# Designing an antibody against a Ktedonobacter DUF4162 protein

Our target is a DUF4162 domain-containing protein from Ktedonobacter sp.: MRSSSRWEVEAANPEQVCRLLAQVPILRSVTIEQGLVVIDAPHIRGRDLIHYLAQNNIWPESVRRGEEDLEHIFLRLTDKEAGL

We start from this antibody Fv, with each chain numbered sequentially: VH: EVQLVQSGAELKKPGESLKISCKASGYFLTREFIVWVRQMPGEGLEWMGSILVGTLKPRYSLSFEGRVTFSVDKSTTTAYLQWSSLKVSDSAIYYCAREGVPESDDDDDQPWGQGTLVTVSS VL: DIVMTQSPSSLSASVGDRVTITCRASQSVSSFFNWYQQKPGKAPKVLIYAADNLESGIPSRFSGSGSGSHFTLTISSLQPEDFATYYCQEIFNPRSETFGQGTKVEIK

Every structure and effect here is a computed prediction, with no binding measurements behind it.

## Around P25 and the target's helices

Our first design is H:E99->V/L:S28->Y, where H: and L: mark the heavy and light chains and target residues have no prefix. H:E99, in CDR-H3, rests against P25, while L:S28, in CDR-L1, only grazes H51. The pair ranks worse than the start. The model finds no reliable pose, so we cannot say whether the shorter valine or the bulkier tyrosine is responsible.

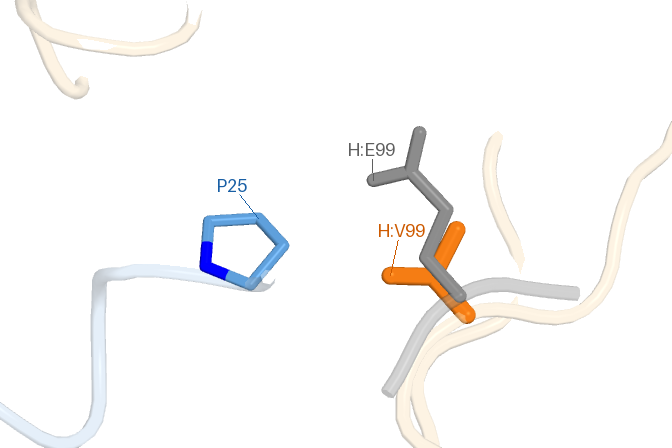
H:E99->V beside P25, with the old side chain in gray, the new one in orange and the target in blue. Only one of the repeated predictions is pictured each time, with dashes for its possible hydrogen bonds; a bond that most other predictions lack is treated as absent in the text.

Now take H:D109->T/L:P94->N. The aspartate has no steady contact, and the proline, in CDR-L3, brushes Q23 and Y52. This design is predicted to bind better and becomes the best so far. H:T109 stays out of contact, but L:N94 hydrogen-bonds to Y52 and N56, as a proline side chain cannot. The pose also shifts: H:R31 gains hydrogen bonds to the backbone of A22, V24 and L27, while H:R59 loses its bond to the backbone of Q23. The new amide is a plausible contributor, though it is not tested alone.

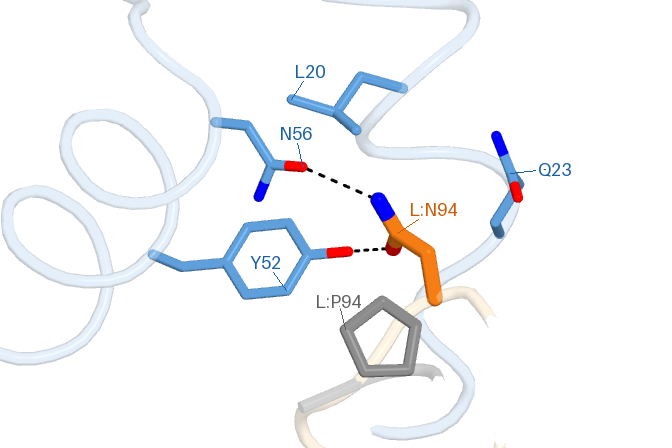
L:P94->N with L20, Q23, Y52 and N56.

Keeping both substitutions, we try H:T30->S/L:I91->V. H:T30 makes no regular contact, whereas L:I91 lies against I26. Each loses just a methyl group, yet the design is far less likely to bind, by the model, and its placement is uncertain. Perhaps valine falls short of I26, although the threonine could also be supporting its own loop.

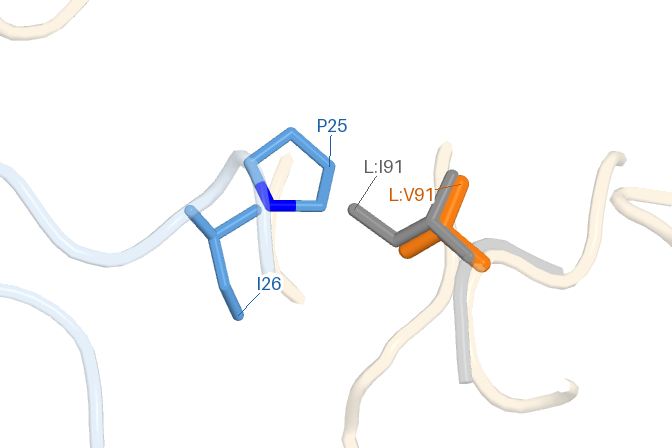
L:I91->V near P25 and I26.

## The D48 to Q55 helix and the loop opposite CDR-H3

Next comes H:R59->L/L:S31->R/L:F92->Y. Here H:R59 lightly touches Q23, L:S31 hydrogen-bonds to D48, and L:F92 lies across H51, Y52 and Q55. The combination is predicted to diminish binding sharply, and no dependable pose emerges. Arginine beside an aspartate sounds attractive, but it may not fit where a serine does. The other two substitutions could equally be at fault.

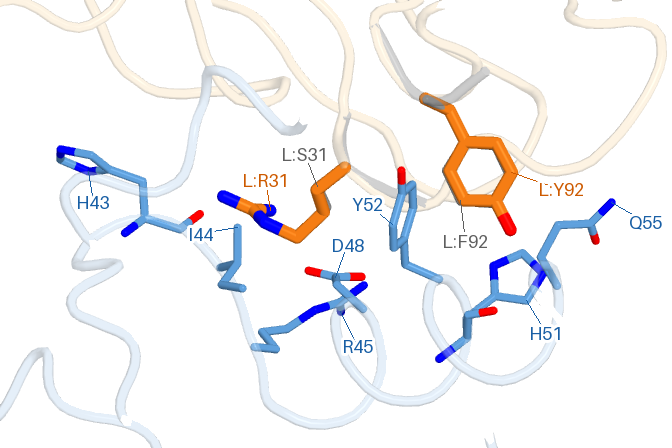
L:F92->Y and L:S31->R with R45, D48, H51, Y52 and Q55.

What about H:G100->Y/L:F92->M? The glycine just reaches P25, and the phenylalanine covers the same helical patch as before. This pair ranks worse, without a trustworthy pose. Methionine is hydrophobic but lacks a flat ring, and tyrosine may crowd the space around the glycine; either might explain the loss.

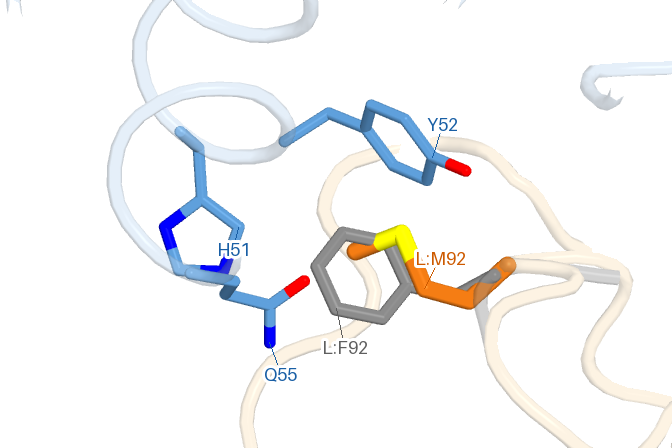
L:F92->M facing H51, Y52 and Q55.

The single substitution H:V101->G removes a CDR-H3 side chain that nestles against I26 and R28. It is expected to hurt badly. The model can no longer place the antibody with confidence, probably because glycine both gives up a nonpolar contact and loosens the loop.

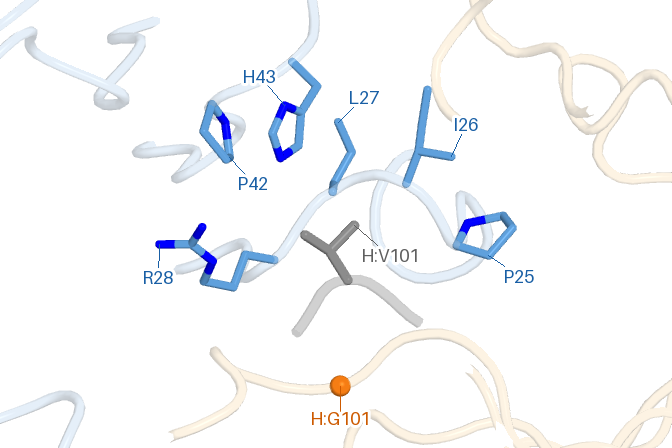
H:V101->G near P25, I26, R28 and P42.

With L:F92->V, we change only the residue covering H51, Y52 and Q55. The design ranks far worse and has no convincing pose. Hydrophobicity alone seems insufficient here: a short, branched side chain probably cannot span the surface that the ring does.

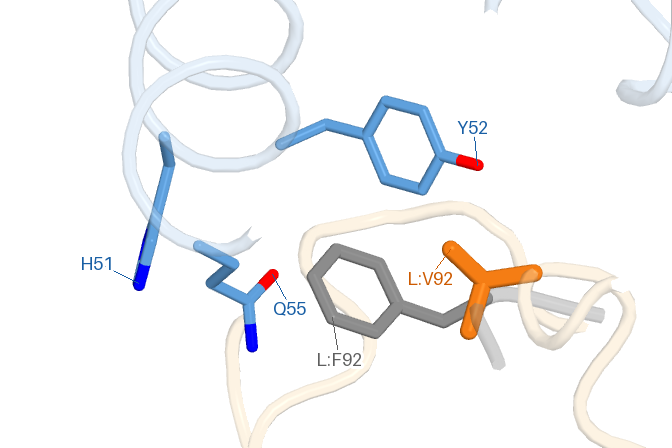
L:F92->V facing H51, Y52 and Q55.

## Q23 and the neighboring backbone

Consider H:Q110->N/L:E97->Y. The glutamine has no lasting contact, and the glutamate, in CDR-L3, skims P25. Together they are predicted to boost binding greatly, so we carry both forward. H:N110 remains out of contact and L:Y97 only brushes Q23 and P25, but H:R59 now hydrogen-bonds to both the side chain and backbone of Q23. Replacing a charge near the interface with a ring may help the chains settle, although we cannot separate the two substitutions.

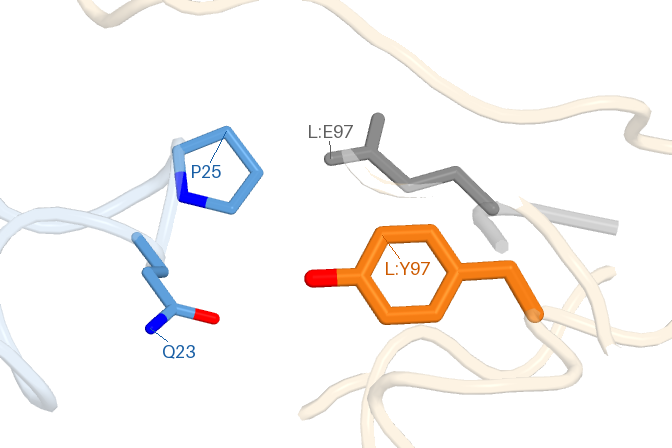
L:E97->Y beside Q23 and P25.

The design H:R31->L/L:F32->L alters two well-connected residues. H:R31 rests on A22 and bonds to the backbone of A22, V24 and L27; L:F32 sits among V24, I26, I44, D48 and Y52. Predicted binding is much worse, and the pose is unresolved. Leucine can supply neither arginine's hydrogen bonds nor phenylalanine's broad face, so both losses may count.

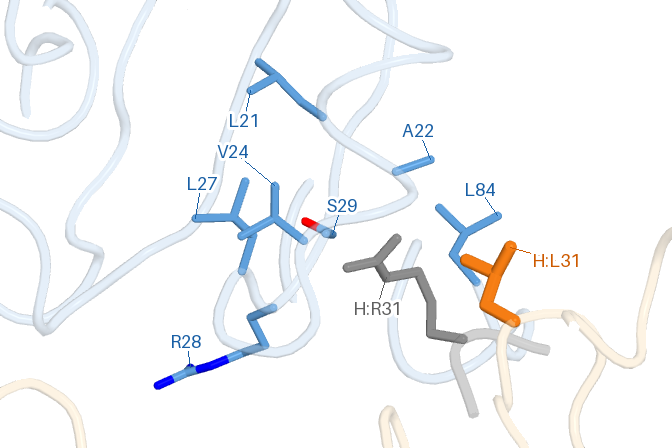
H:R31->L near A22, V24, L27 and S29.

We turn to H:T30->K/H:R59->L/H:G100->N. H:T30 has no steady partner, H:R59 is hydrogen-bonded to Q23, and H:G100 grazes P25. By the model, this design is much less likely to bind. H:K30 finds no partner, H:N100 skims L27, R28 and S29, and H:L59 touches Q23 without bonding to it. H:R31 also loses its backbone bonds. New contacts appear, including a bond from L:Y97 to the Q23 backbone, but apparently do not compensate.

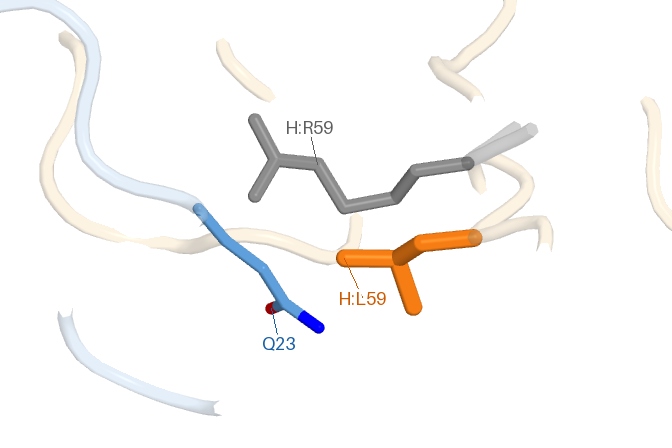
H:R59->L beside Q23.

## From I26 and H43 to the CDR-L3 edge

L:Y49->T changes a framework residue whose ring leans on H43. On its own, it is expected to help, and this becomes the best design so far. The threonine contacts I26 instead. Meanwhile the heavy chain gathers around Q23, with hydrogen bonds from H:S50 and the H:K57 backbone and a contact from H:L52, while H:R31 loses its backbone bonds. The smaller residue may let the antibody seat differently. Notice that a design can improve even without those H:R31 bonds.

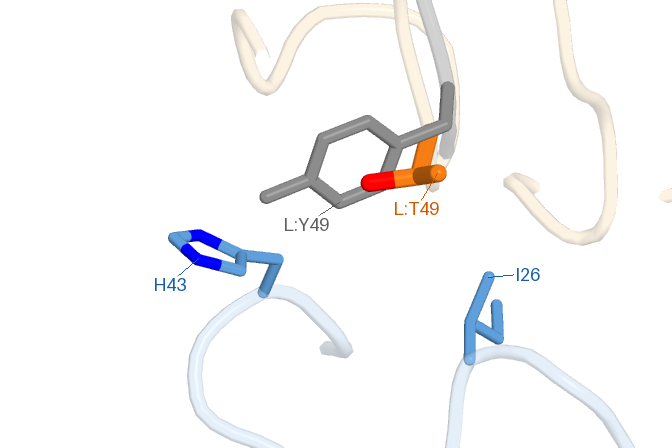
L:Y49->T with I26 and H43.

On that background we make H:L29->E/L:N94->P/L:S96->K. Only L:N94 reaches the target, now just brushing L20, Y52 and N56. The result ranks far worse. The restored proline grazes Q23, Y52 and N56, and the two charged residues make no steady contact. H:E99 gains contact with P25, but H:S50, H:L52 and H:K57 lose their hold on Q23. Proline may constrain CDR-L3 unfavorably, or glutamate may disturb CDR-H1.

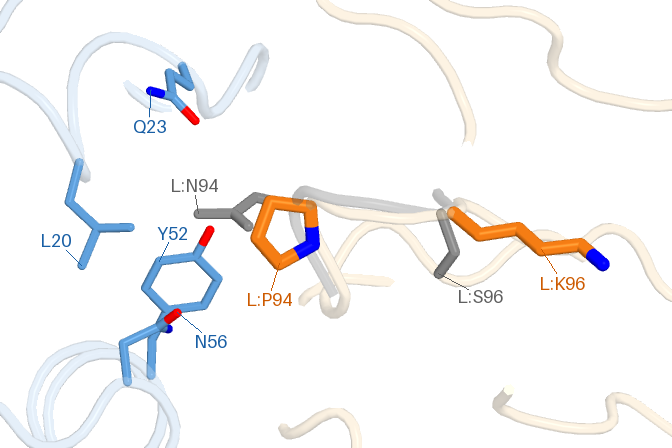
L:N94->P and L:S96->K with L20, Q23, Y52 and N56.

Now try H:L29->R/H:V101->I/L:S96->K. None of these three positions has a steady target contact in the best design so far. This set is predicted to boost binding, and we keep all of it. H:I101 sits against I26 and R28, while H:R29 and L:K96 remain out of contact. H:R31 recovers bonds to the target backbone as the Q23 contacts of H:S50, H:L52 and H:K57 disappear. Isoleucine's extra reach is a plausible reason, consistent with the cost of glycine there, but its share is not isolated.

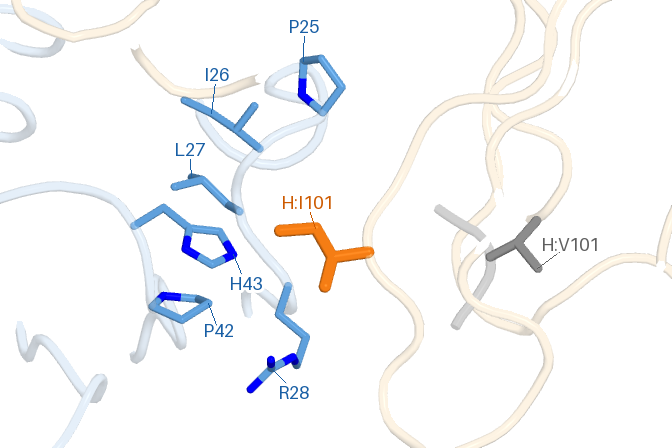
H:V101->I near P25, I26, R28 and P42.

## Both flanks of the site

In H:R31->W/L:F92->D, we replace the arginine bonded to the backbone of A22, V24 and L27, along with the ring over H51, Y52 and Q55. Binding is predicted to diminish greatly, with no credible pose. Tryptophan is unlikely to reproduce arginine's spread of hydrogen bonds, and aspartate puts a small, charged group where a nonpolar face was.

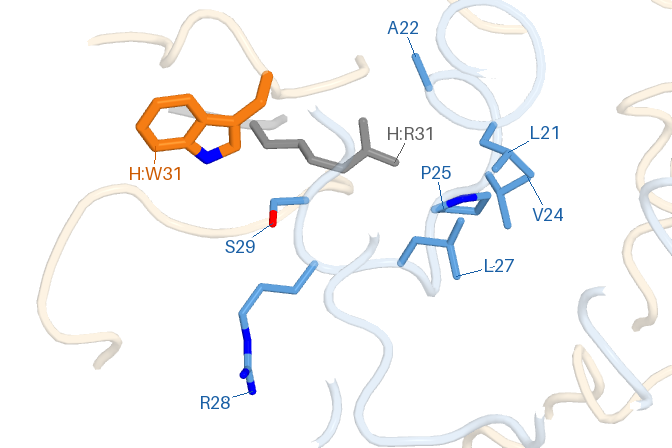
H:R31->W near A22, V24, L27 and S29.

H:K57->T shortens a CDR-H2 residue that has only a glancing contact with Q23. It ranks about the same, so we retain lysine. Threonine makes no steady contact, suggesting that the original touch contributes little.

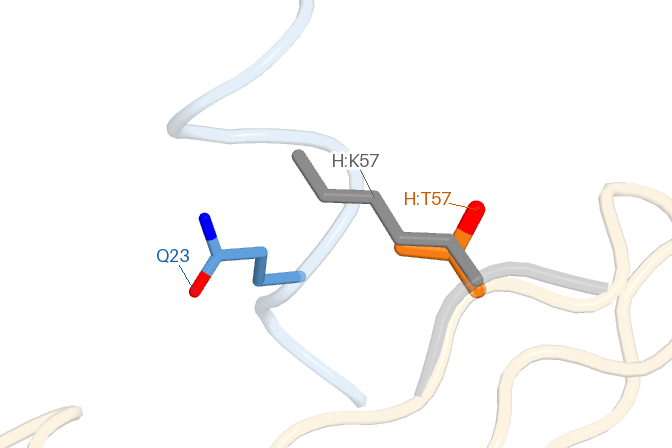
H:K57->T near Q23.

Next is H:F33->S/L:N94->T. H:F33 rests against Q23 and P25, and L:N94 now hydrogen-bonds to N56. The pair is expected to hurt considerably. Serine loses touch with the target, and threonine lies against Y52 without the N56 bond. The H:P102 backbone bond to R28 and the L:A50 contact with H43 also go, while L:N53 gains a bond to H43 and L:I91 reaches P25. Losing the ring and the amide may unsettle both sides of the interface.

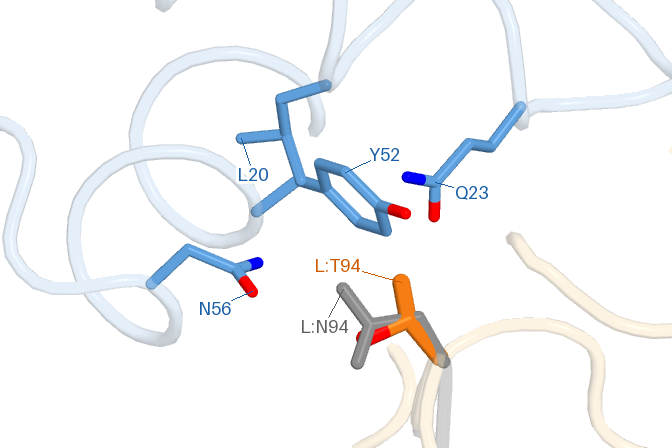
L:N94->T with L20, Q23, Y52 and N56.

Then we have L:S30->N/L:F92->V. L:S30 touches D48 and hydrogen-bonds to H51, next to the patch covered by L:F92. This design is predicted to bind far worse. Asparagine keeps the serine's interactions and lies closer against H51, but valine merely grazes Y52 and Q55. Since valine alone was costly earlier, the missing ring is the likelier cause.

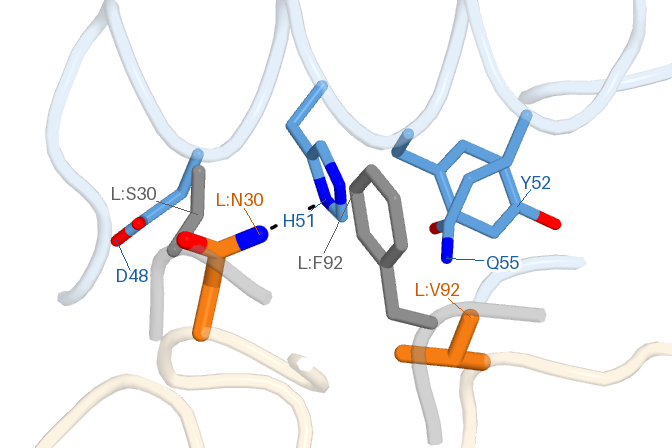
L:S30->N and L:F92->V with D48, H51, Y52 and Q55.

L:Y97->F removes the hydroxyl from a tyrosine that lightly touches Q23 and P25. Predicted binding is essentially unchanged, and tyrosine stays. Phenylalanine has no steady contact, while H:I101 picks up P42. The hydroxyl therefore seems dispensable.

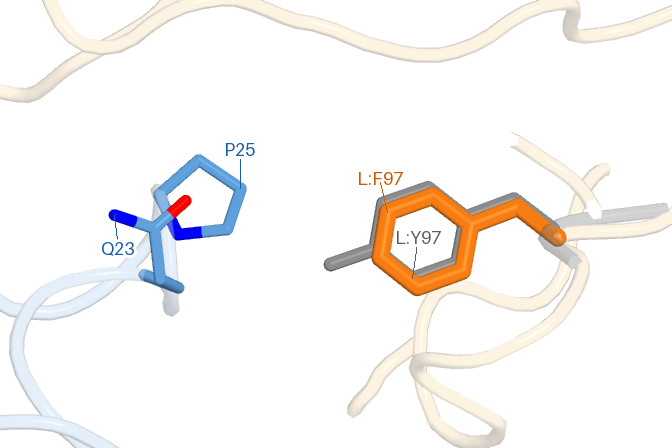
L:Y97->F near Q23 and P25.

## What this target asks of a binder

The best design overall carries H:L29->R/H:V101->I/H:D109->T/H:Q110->N/L:Y49->T/L:P94->N/L:S96->K/L:E97->Y. It ranks far better than the start, and its predicted interface is confident.

Here is its sequence: VH: EVQLVQSGAELKKPGESLKISCKASGYFRTREFIVWVRQMPGEGLEWMGSILVGTLKPRYSLSFEGRVTFSVDKSTTTAYLQWSSLKVSDSAIYYCAREGIPESDDDDTNPWGQGTLVTVSS VL: DIVMTQSPSSLSASVGDRVTITCRASQSVSSFFNWYQQKPGKAPKVLITAADNLESGIPSRFSGSGSGSHFTLTISSLQPEDFATYYCQEIFNNRKYTFGQGTKVEIK

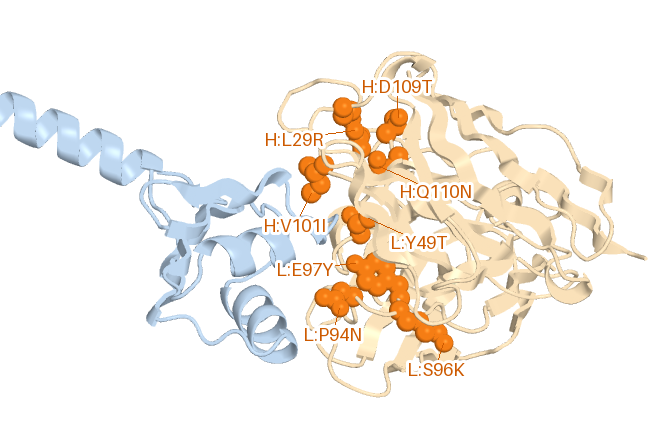
The whole final complex, with the target in pale blue, the binder in pale orange and the side chains that differ from the start as orange spheres.

Along the target's helix, the predictions favor phenylalanine at L:92, covering H51, Y52 and Q55. Valine there is costly by itself, and every design with tyrosine, methionine or aspartate there also ranks worse, though each has other substitutions. Around that ring, they favor polar partners: the serines L:S30 and L:S31 for H51 and D48, and L:N94 for N56.

Across V24, P25 and I26, they favor substantial nonpolar side chains: L:F32, L:I91, H:F33 and H:I101. The evidence against shrinking these is clearest at H:101, since the others change only in combination. At L:49, however, threonine is preferred to tyrosine. L:97 accepts either tyrosine or phenylalanine, and H:57 either lysine or threonine.

Finally, the predictions favor keeping the arginines H:R31 and H:R59, which hydrogen-bond to the exposed backbone between A22 and L27, even though those bonds vary with the pose. So avoid trading those donors for hydrophobic residues, trimming the central nonpolar side chains, or giving up the phenylalanine on the helix.